Interviewer: The target is a bacterial HTH arsR-type domain-containing protein: MRPLIHPAIDDVRPEAILHALSDPARAAIFARIMRAGCVEACSALAAVGDRVIPKSSLSNHFKILREAGLIRSERAGVEVRNHSRWDEIEARFPGLLPGIINAYAATPAGNADGIAALDDD

The starting binder is a nanobody, numbered sequentially along its chain: QVQLQESGGGLVQPGGSLRLSCAASGDVDSLFVEGWYRQSPGKQRELVATIFGGYSLNHVYSVKGRFTISRENAKNAWYLQMNSLKPEDTGVYYCHAKDISFEESWGQGTQVTVSS

Predicted starting complex, target first:
């Protein structure tokens, strides 16, 4: 049984948060956890992305979110339950998470791919 | 795919209030960010407010304290309560959602006109 490693809030680093949220699939997983929570064993594969995040990649996404300090994972029997640490991060880095999410909300889908700059090619 | 339908726009005097509603249908469980944009004539469309994972995020400073975004999860609907309206708030208001693949859905827009 692997230990679930979480940084203390004072050890959370902004570059780790930026890295964790730089992947759109990980940002979407984080949004789902914020809304309703999600166990690693749940059917998130069927519900995320074009409904395809490989199960082998999902565990790594949770690990990155957990080790960045964005979520707290707790074992509950055979399942792992994930909860958001948004309020802790907001207290430590006011405006950081809202800034990232607002940028995602404001960015057209074409810019998310960088394709708007490349379509001229 | 998600379809969005706005309602609640209209003509109102300065200082008045309106409540815009957005009803979402289709694959609503895939939504990542939900919110409202507005566009005045001759200006770029601007993000007014969003909800992410149940947190309300305001984008336009001039509406802070006057506009409140909220979500009714059971109805897959979100709302923009607009109080103390000013002529500068005049424009077309669009509900907007982005799914977990970052594909966008837009409503058709509802006109809000604030004039004395």
């Amino acid at each position: 049984m692997r230990p679930l490693i979480h940084p203390a809030i004072d050890d959370v680093r902004p570059e780790a948060i930026l890295h964790a949220l730089s992947d759109p699939a990980r940002a979407a997983i984080f949004a789902r956890i914020m809304r309703a929570g999600c166990v690693e064993a749940c059917s998130a594969l069927a519900a995320v992305g074009d409904r395809v995040i490989p199960k082998s990649s999902l565990s790594n996404h949770f690990k990155i979110l957990r080790e960045a300090g964005l979520i707290r994972s707790e074992r509950a029997g055979v399942e792992v339950r994930n909860h958001s640490r948004w309020d802790e991060i907001e207290a430590r880095f006011p405006g950081l998470l809202p800034g990232i999410i607002n940028a995602y909300a404001a960015t057209p889908a074409g810019n998310a791919d960088g394709i708007a700059a490349l379509d001229d090619d | 795919q998600v379809q969005l339908q706005e309602s609640g726009g209209g003509l109102v005097q300065p200082g008045g209030s309106l409540r815009l509603s957005c009803a979402a249908s289709g694959d609503v469980d895939s939504l990542f960010v939900e919110g409202w944009y507005r566009q005045s004539p001759g200006k770029q469309r601007e993000l007014v407010a969003t909800i992410f994972g149940g947190y309300s995020l305001n984008h336009v400073y001039s509406v802070k304290g006057r506009f409140t975004i909220s979500r009714e999860n059971a109805k897959n609907a979100w709302y923009l309560q607009m109080n103390s309206l000013k002529p500068e708030d005049t424009g077309v208001y669009y509900c907007h959602a982005k799914d977990i693949s970052f594909e966008e859905s837009w409503g058709q827009g509802t006109q809000v006109t604030v004039s004395s």

Where do they meet?

Designer: On a largely helical surface. The binder's F32 and F52 cover a hydrophobic patch that includes the target's A31, M34, W86, I101 and Y104, while binder K98 hydrogen-bonds to the target backbone around A105. The structures are modeled, so every effect on binding is a prediction, not a measurement.

Interviewer: What happens with D27V/V33W/F52I?

Designer: In CDR1, D27 forms a salt bridge with target R51 and V33 rests on target A105; F52, in CDR2, covers the hydrophobic patch. The mutant is predicted to bind worse than the start, which remains the running best. No reliable pose emerges, so lost charge pairing, crowding and reduced aromatic coverage are only possibilities.

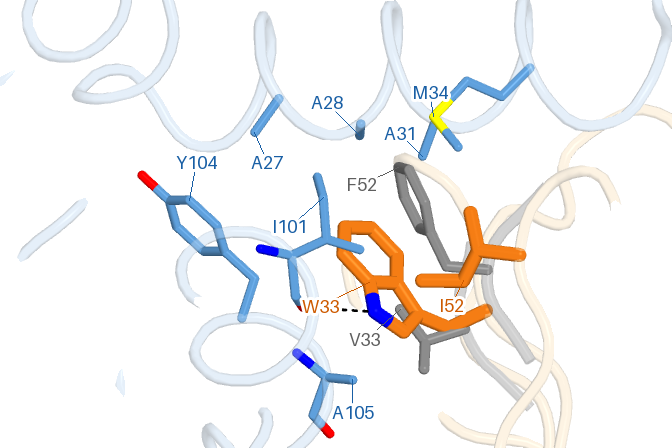
F52I and V33W near target A31, M34, I101 and A105, with old side chains gray, new ones orange and target residues blue. In every panel, a dashed line is a polar contact in that particular model; the text follows the consensus of the predictions, so the two can differ.

Interviewer: And G53R/F102N?

Designer: G53 in CDR2 grazes target A31, M34 and R35, and F102 in CDR3 lies against target P24 and Y104. Predicted binding is greatly reduced, and the binder's placement is uncertain. Arginine may be unwelcome beside R35, and asparagine offers little hydrophobic surface.

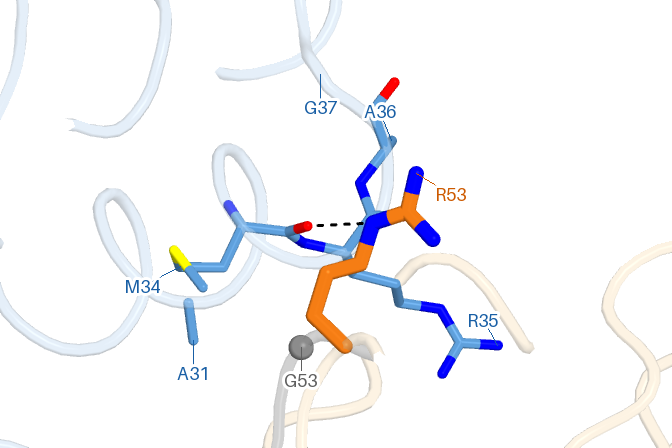
G53R beside target A31, M34 and R35.

Interviewer: How about E34Y/L57I?

Designer: E34 in CDR1 pairs with target R35, while L57 in CDR2 touches target P98, I101 and N102. This mutant is far inferior by the score, with no dependable pose. Tyrosine cannot keep the salt bridge, though isoleucine's different branching could also matter.

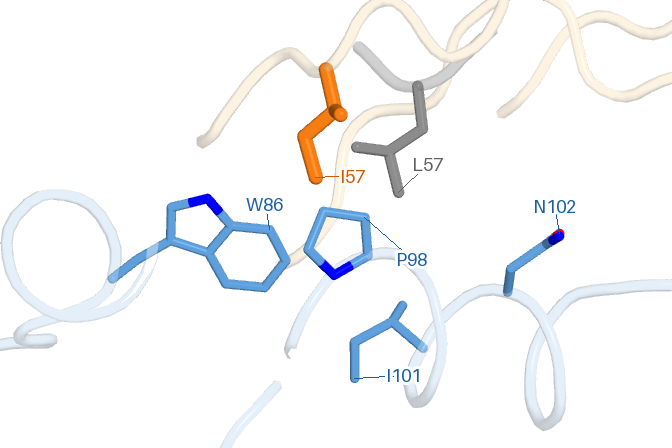
L57I among target W86, P98, I101 and N102.

Interviewer: What does Y55K/S101D do?

Designer: Y55 in CDR2 lies against target M34 and W86 and hydrogen-bonds to D87; S101 in CDR3 has no steady partner. Predicted binding is greatly improved, making this the running best. K55 keeps the packing and forms a salt bridge with D87. D101 pairs with target R51, despite nearby target D50, as binder D27 lets go of it. Either new charge pair could explain the gain.

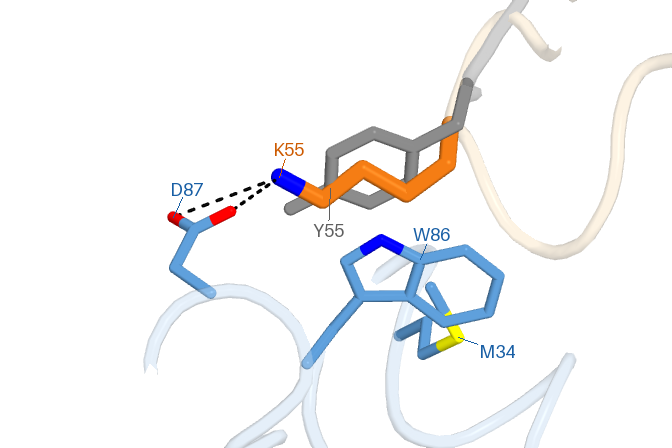
Y55K with target M34, W86 and D87.

Interviewer: From there, F32Y/E34L?

Designer: F32 in CDR1 touches target A27 and Y104, and E34 still pairs with target R35. The mutant is predicted to bind much worse and cannot be placed confidently. Removing the glutamate again accompanies a large loss, although burying a tyrosine hydroxyl might contribute.

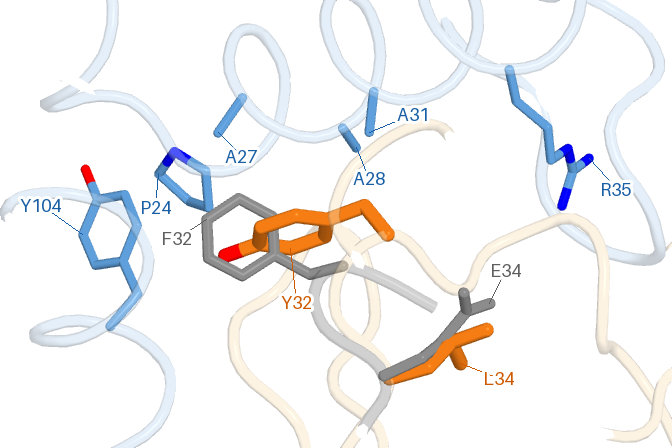
F32Y and E34L near target A27, R35 and Y104.

Interviewer: What about L57M/I100L?

Designer: L57 contacts target W86, P98 and I101; I100 in CDR3 contacts target P24, A25, V48 and R51. By the score, the mutant is far inferior. M57 keeps the same partners, whereas L100 retains only V48 and picks up A28. That suggests shape matters at position 100, without clearing methionine.

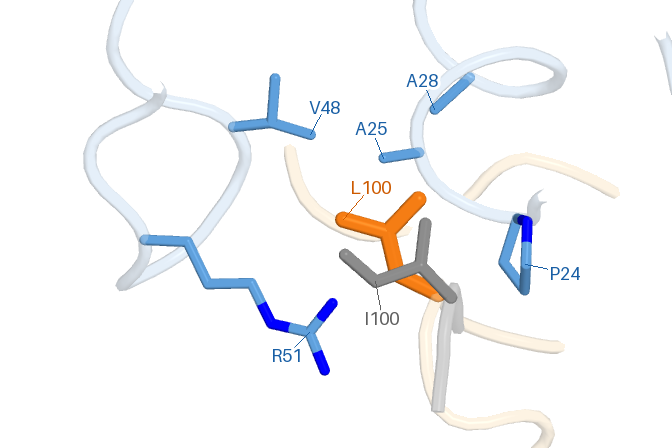
I100L among target P24, A25, A28, V48 and R51.

Interviewer: And D29T/T50Y/G54T?

Designer: D29 in CDR1 skims target R32, V48 and G49. In CDR2, T50 hydrogen-bonds to target N102 and G54 grazes target R35. Predicted binding is essentially unchanged, so the running best stays. Y50 keeps hydrogen bonding and adds packing against target I101, N102 and A105, and T54 reaches target M34. Extra contacts need not bring a gain.

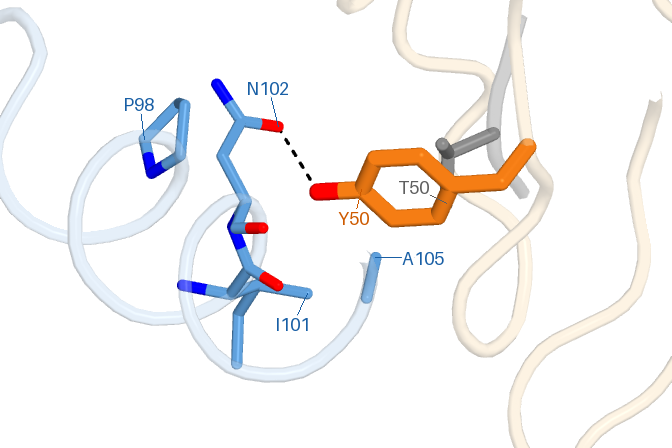
T50Y near target I101, N102 and A105.

Interviewer: How does S30P/F52S/I100T fare?

Designer: S30 in CDR1 only brushes target G49, F52 spans the hydrophobic patch, and I100 sits against target P24, A25, V48 and R51. Predicted binding is sharply reduced, with no trustworthy pose. Putting polar side chains at two hydrophobic contacts is a likely cause; proline may also distort the loop.

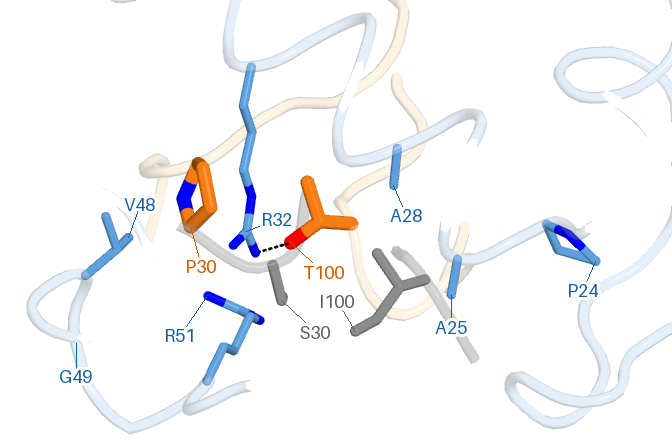
I100T and S30P near target P24, A25, V48 and G49.

Interviewer: What of G54D/E104H?

Designer: G54 lies at the edge of target R35, and the binder's E104, in CDR3, touches target A109. The mutant is superior by the score and becomes the running best. D54 meets target M34, and H104 meets target T107. The pose also shifts, with binder Y37 hydrogen-bonding to the T107 backbone and binder H59 to target N102, so the benefit may be indirect.

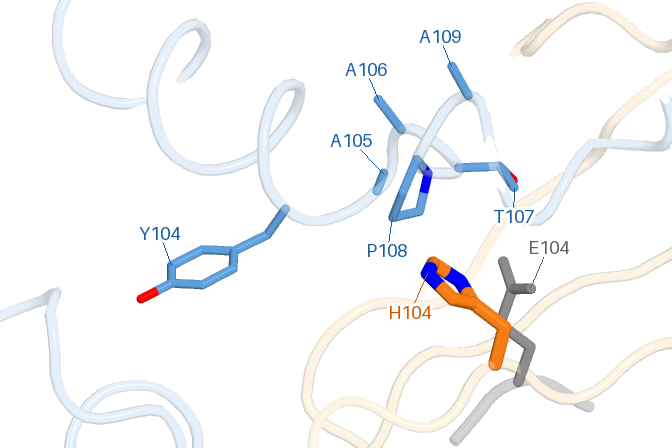
E104H beside target T107, P108 and A109.

Interviewer: And T50N/I100S/F102Y?

Designer: T50 now rests on target A105, while I100 and F102 share target P24. This mutant is predicted to bind far worse, and its pose is unresolved. Added polarity around P24 plausibly hurts, but the edits cannot be separated.

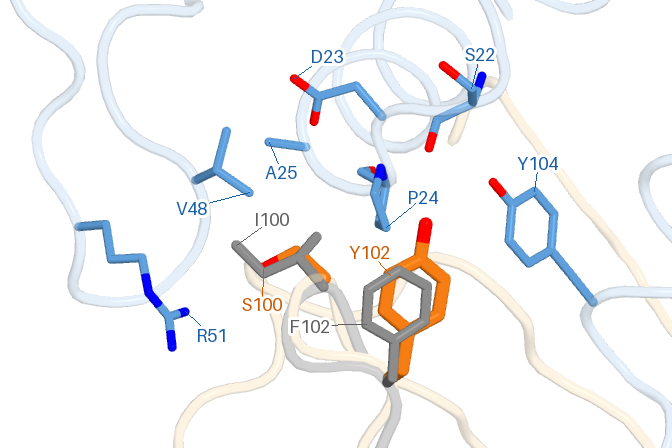
F102Y and I100S, laid onto the earlier design's pose, near target P24, A25 and V48.

Interviewer: What happens with F32L/K98L?

Designer: F32 contacts target P24, A27, A28 and Y104. K98, in CDR3, lies along that tyrosine and hydrogen-bonds to its backbone. The result is far inferior by the score. The binder shifts, leaving L32 against target I101 and L98 against target Y104 and A105. Leucine can replace neither the ring's breadth nor lysine's hydrogen bond, and either could matter.

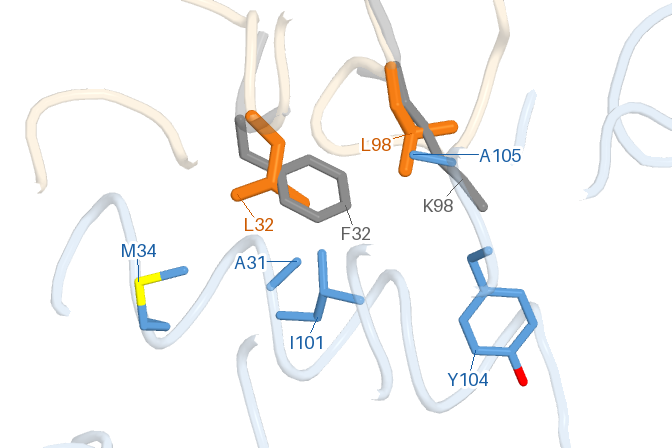
F32L and K98L near target I101, Y104 and A105, with the old binder laid onto the new pose.

Interviewer: How about L31M/D54E?

Designer: L31 in CDR1 has no stable contact here, and D54 touches target M34. Predicted binding is reduced. M31 only brushes target R35, and E54 scarcely meets M34, so the longer acid may fit less well.

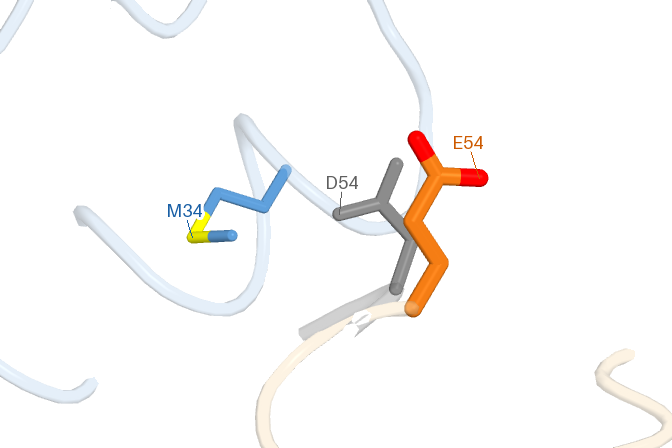
D54E beside target M34.

Interviewer: And D29N/G53V?

Designer: D29 rests on target G49, and G53 skims target A31, M34 and R35. The mutant is predicted to bind much worse. N29 makes a backbone hydrogen bond to target R32, and V53 presses against glycine's former neighbors, while binder D27 loses its hold on target G49 and D50. Both replacements of G53 accompany large losses, suggesting tight space or a backbone shape that needs glycine.

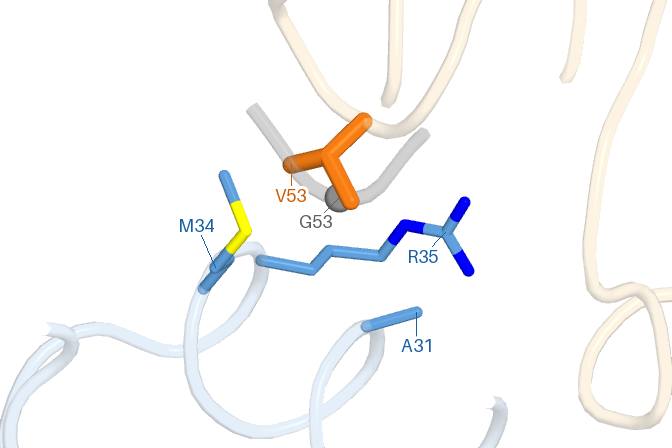
G53V with target A31, M34 and R35.

Interviewer: What does D29F/F102M/H104E do?

Designer: The old residues touch target G49, P24 and T107, respectively. Predicted binding is improved, and this becomes the running best. F29 makes a backbone hydrogen bond to target R32, M102 reaches both P24 and target Y104, and the restored E104 hydrogen-bonds to T107. Flexible hydrophobic packing and the added hydrogen bonds may all help.

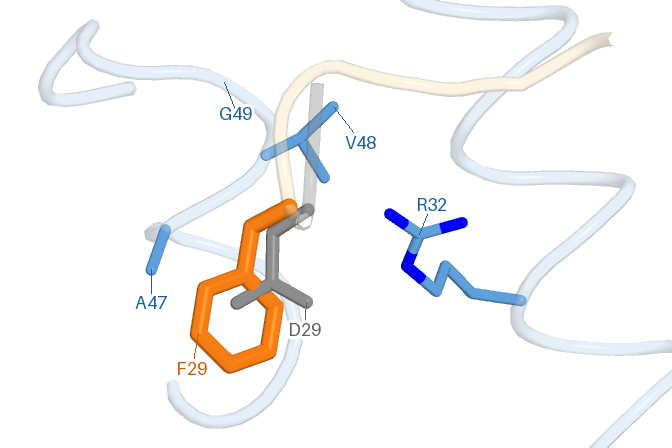
D29F near target R32, A47, V48 and G49.

Interviewer: What about F32L/K98L on this background?

Designer: F32 still contacts target P24, A27, A28 and Y104, and K98 now bonds to the backbone of target Y104 and A106. The mutant is inferior by the score. L32 gives up only P24, while L98 keeps its packing but forfeits the hydrogen bonds, probably the costlier change.

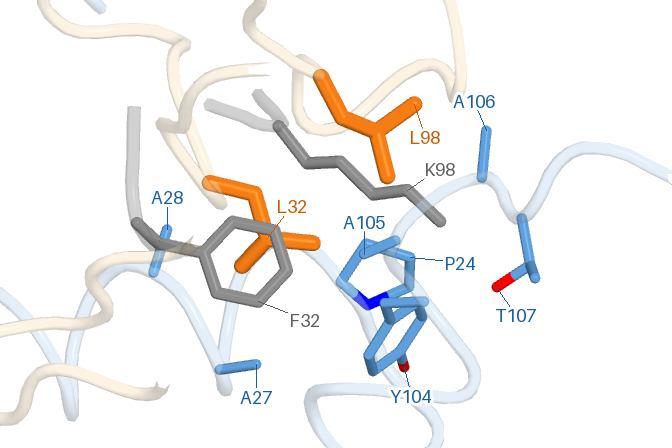
F32L and K98L near target P24, A27, Y104 and A106.

Interviewer: And F29Y/D54I?

Designer: F29 has its backbone bond to target R32, and D54 sits against target M34. This mutant is predicted to bind worse. Y29 keeps the bond, and I54 contacts M34 and target R35, but binder K55 loses M34. Isoleucine may displace that lysine, or suit the positive R35 less than aspartate does.

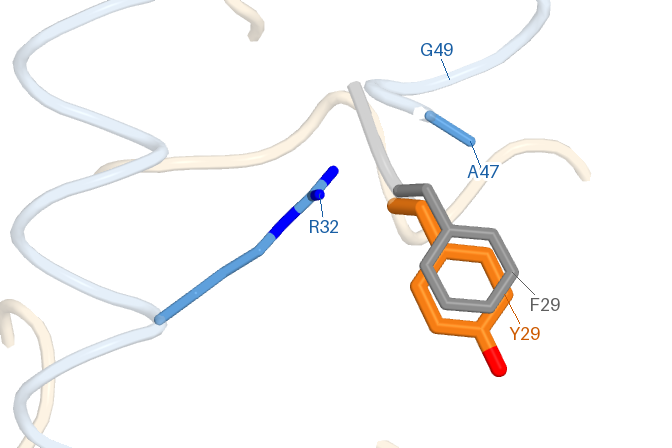
F29Y beside target R32, A47 and G49.

Interviewer: How does F29L/F32L/E104H fare?

Designer: F29 bonds to target R32, F32 lies between target P24 and Y104, and E104 bonds to target T107. Predicted binding is about the same, so the running best stands. L29 keeps the backbone bond and adds target A47, L32 loses P24, and H104 trades its hydrogen bond for contact with target P108. Leucine seems tolerable at 32, pointing to K98L in the earlier losses, unless the other edits compensate here.

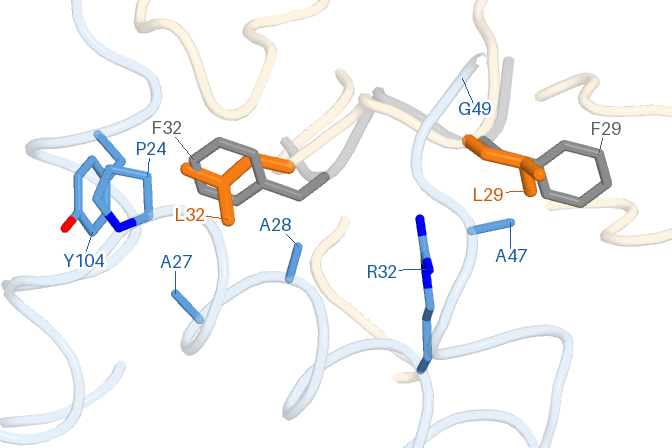
F32L and F29L near target P24, R32, A47 and Y104.

Interviewer: Which design is best overall?

Designer: The one carrying D29F/G54D/Y55K/S101D/F102M. It has a confidently modeled interface and is predicted to bind far better than the start: QVQLQESGGGLVQPGGSLRLSCAASGDVFSLFVEGWYRQSPGKQRELVATIFGDKSLNHVYSVKGRFTISRENAKNAWYLQMNSLKPEDTGVYYCHAKDIDMEESWGQGTQVTVSS

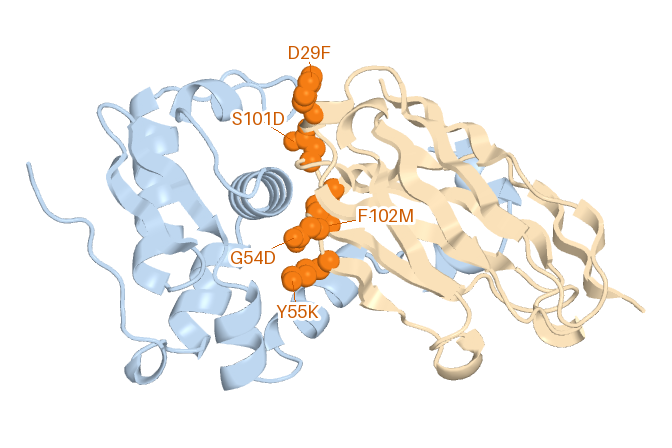
The final complex, with the target pale blue, the binder pale orange and side chains that differ from the start as orange spheres.

Interviewer: So what does this target want from a binder?

Designer: The edits come in groups, so each preference is an inference. The predictions favor a hydrophobic center: aromatic F52 over target M34, W86 and I101, phenylalanine or perhaps leucine at 32, and I100 with a nonpolar residue such as M102 against target P24.

Around it, they favor matched polar partners: binder E34 for target R35, K55 for target D87, and K98 for the target backbone at Y104 and A106. Short, acidic D54 appears to suit the binder's edge. Its D101 arrives with the large gain, but the salt bridge to target R51 is absent from the final interface. Binder positions 29 and 104 seem more permissive.

The predictions argue against enlarging G53, putting small polar residues at the hydrophobic contacts, or removing the charges at 34 and 98. Even conservative swaps at 57 and 100 can be costly together, and more contacts alone do not ensure better predicted binding.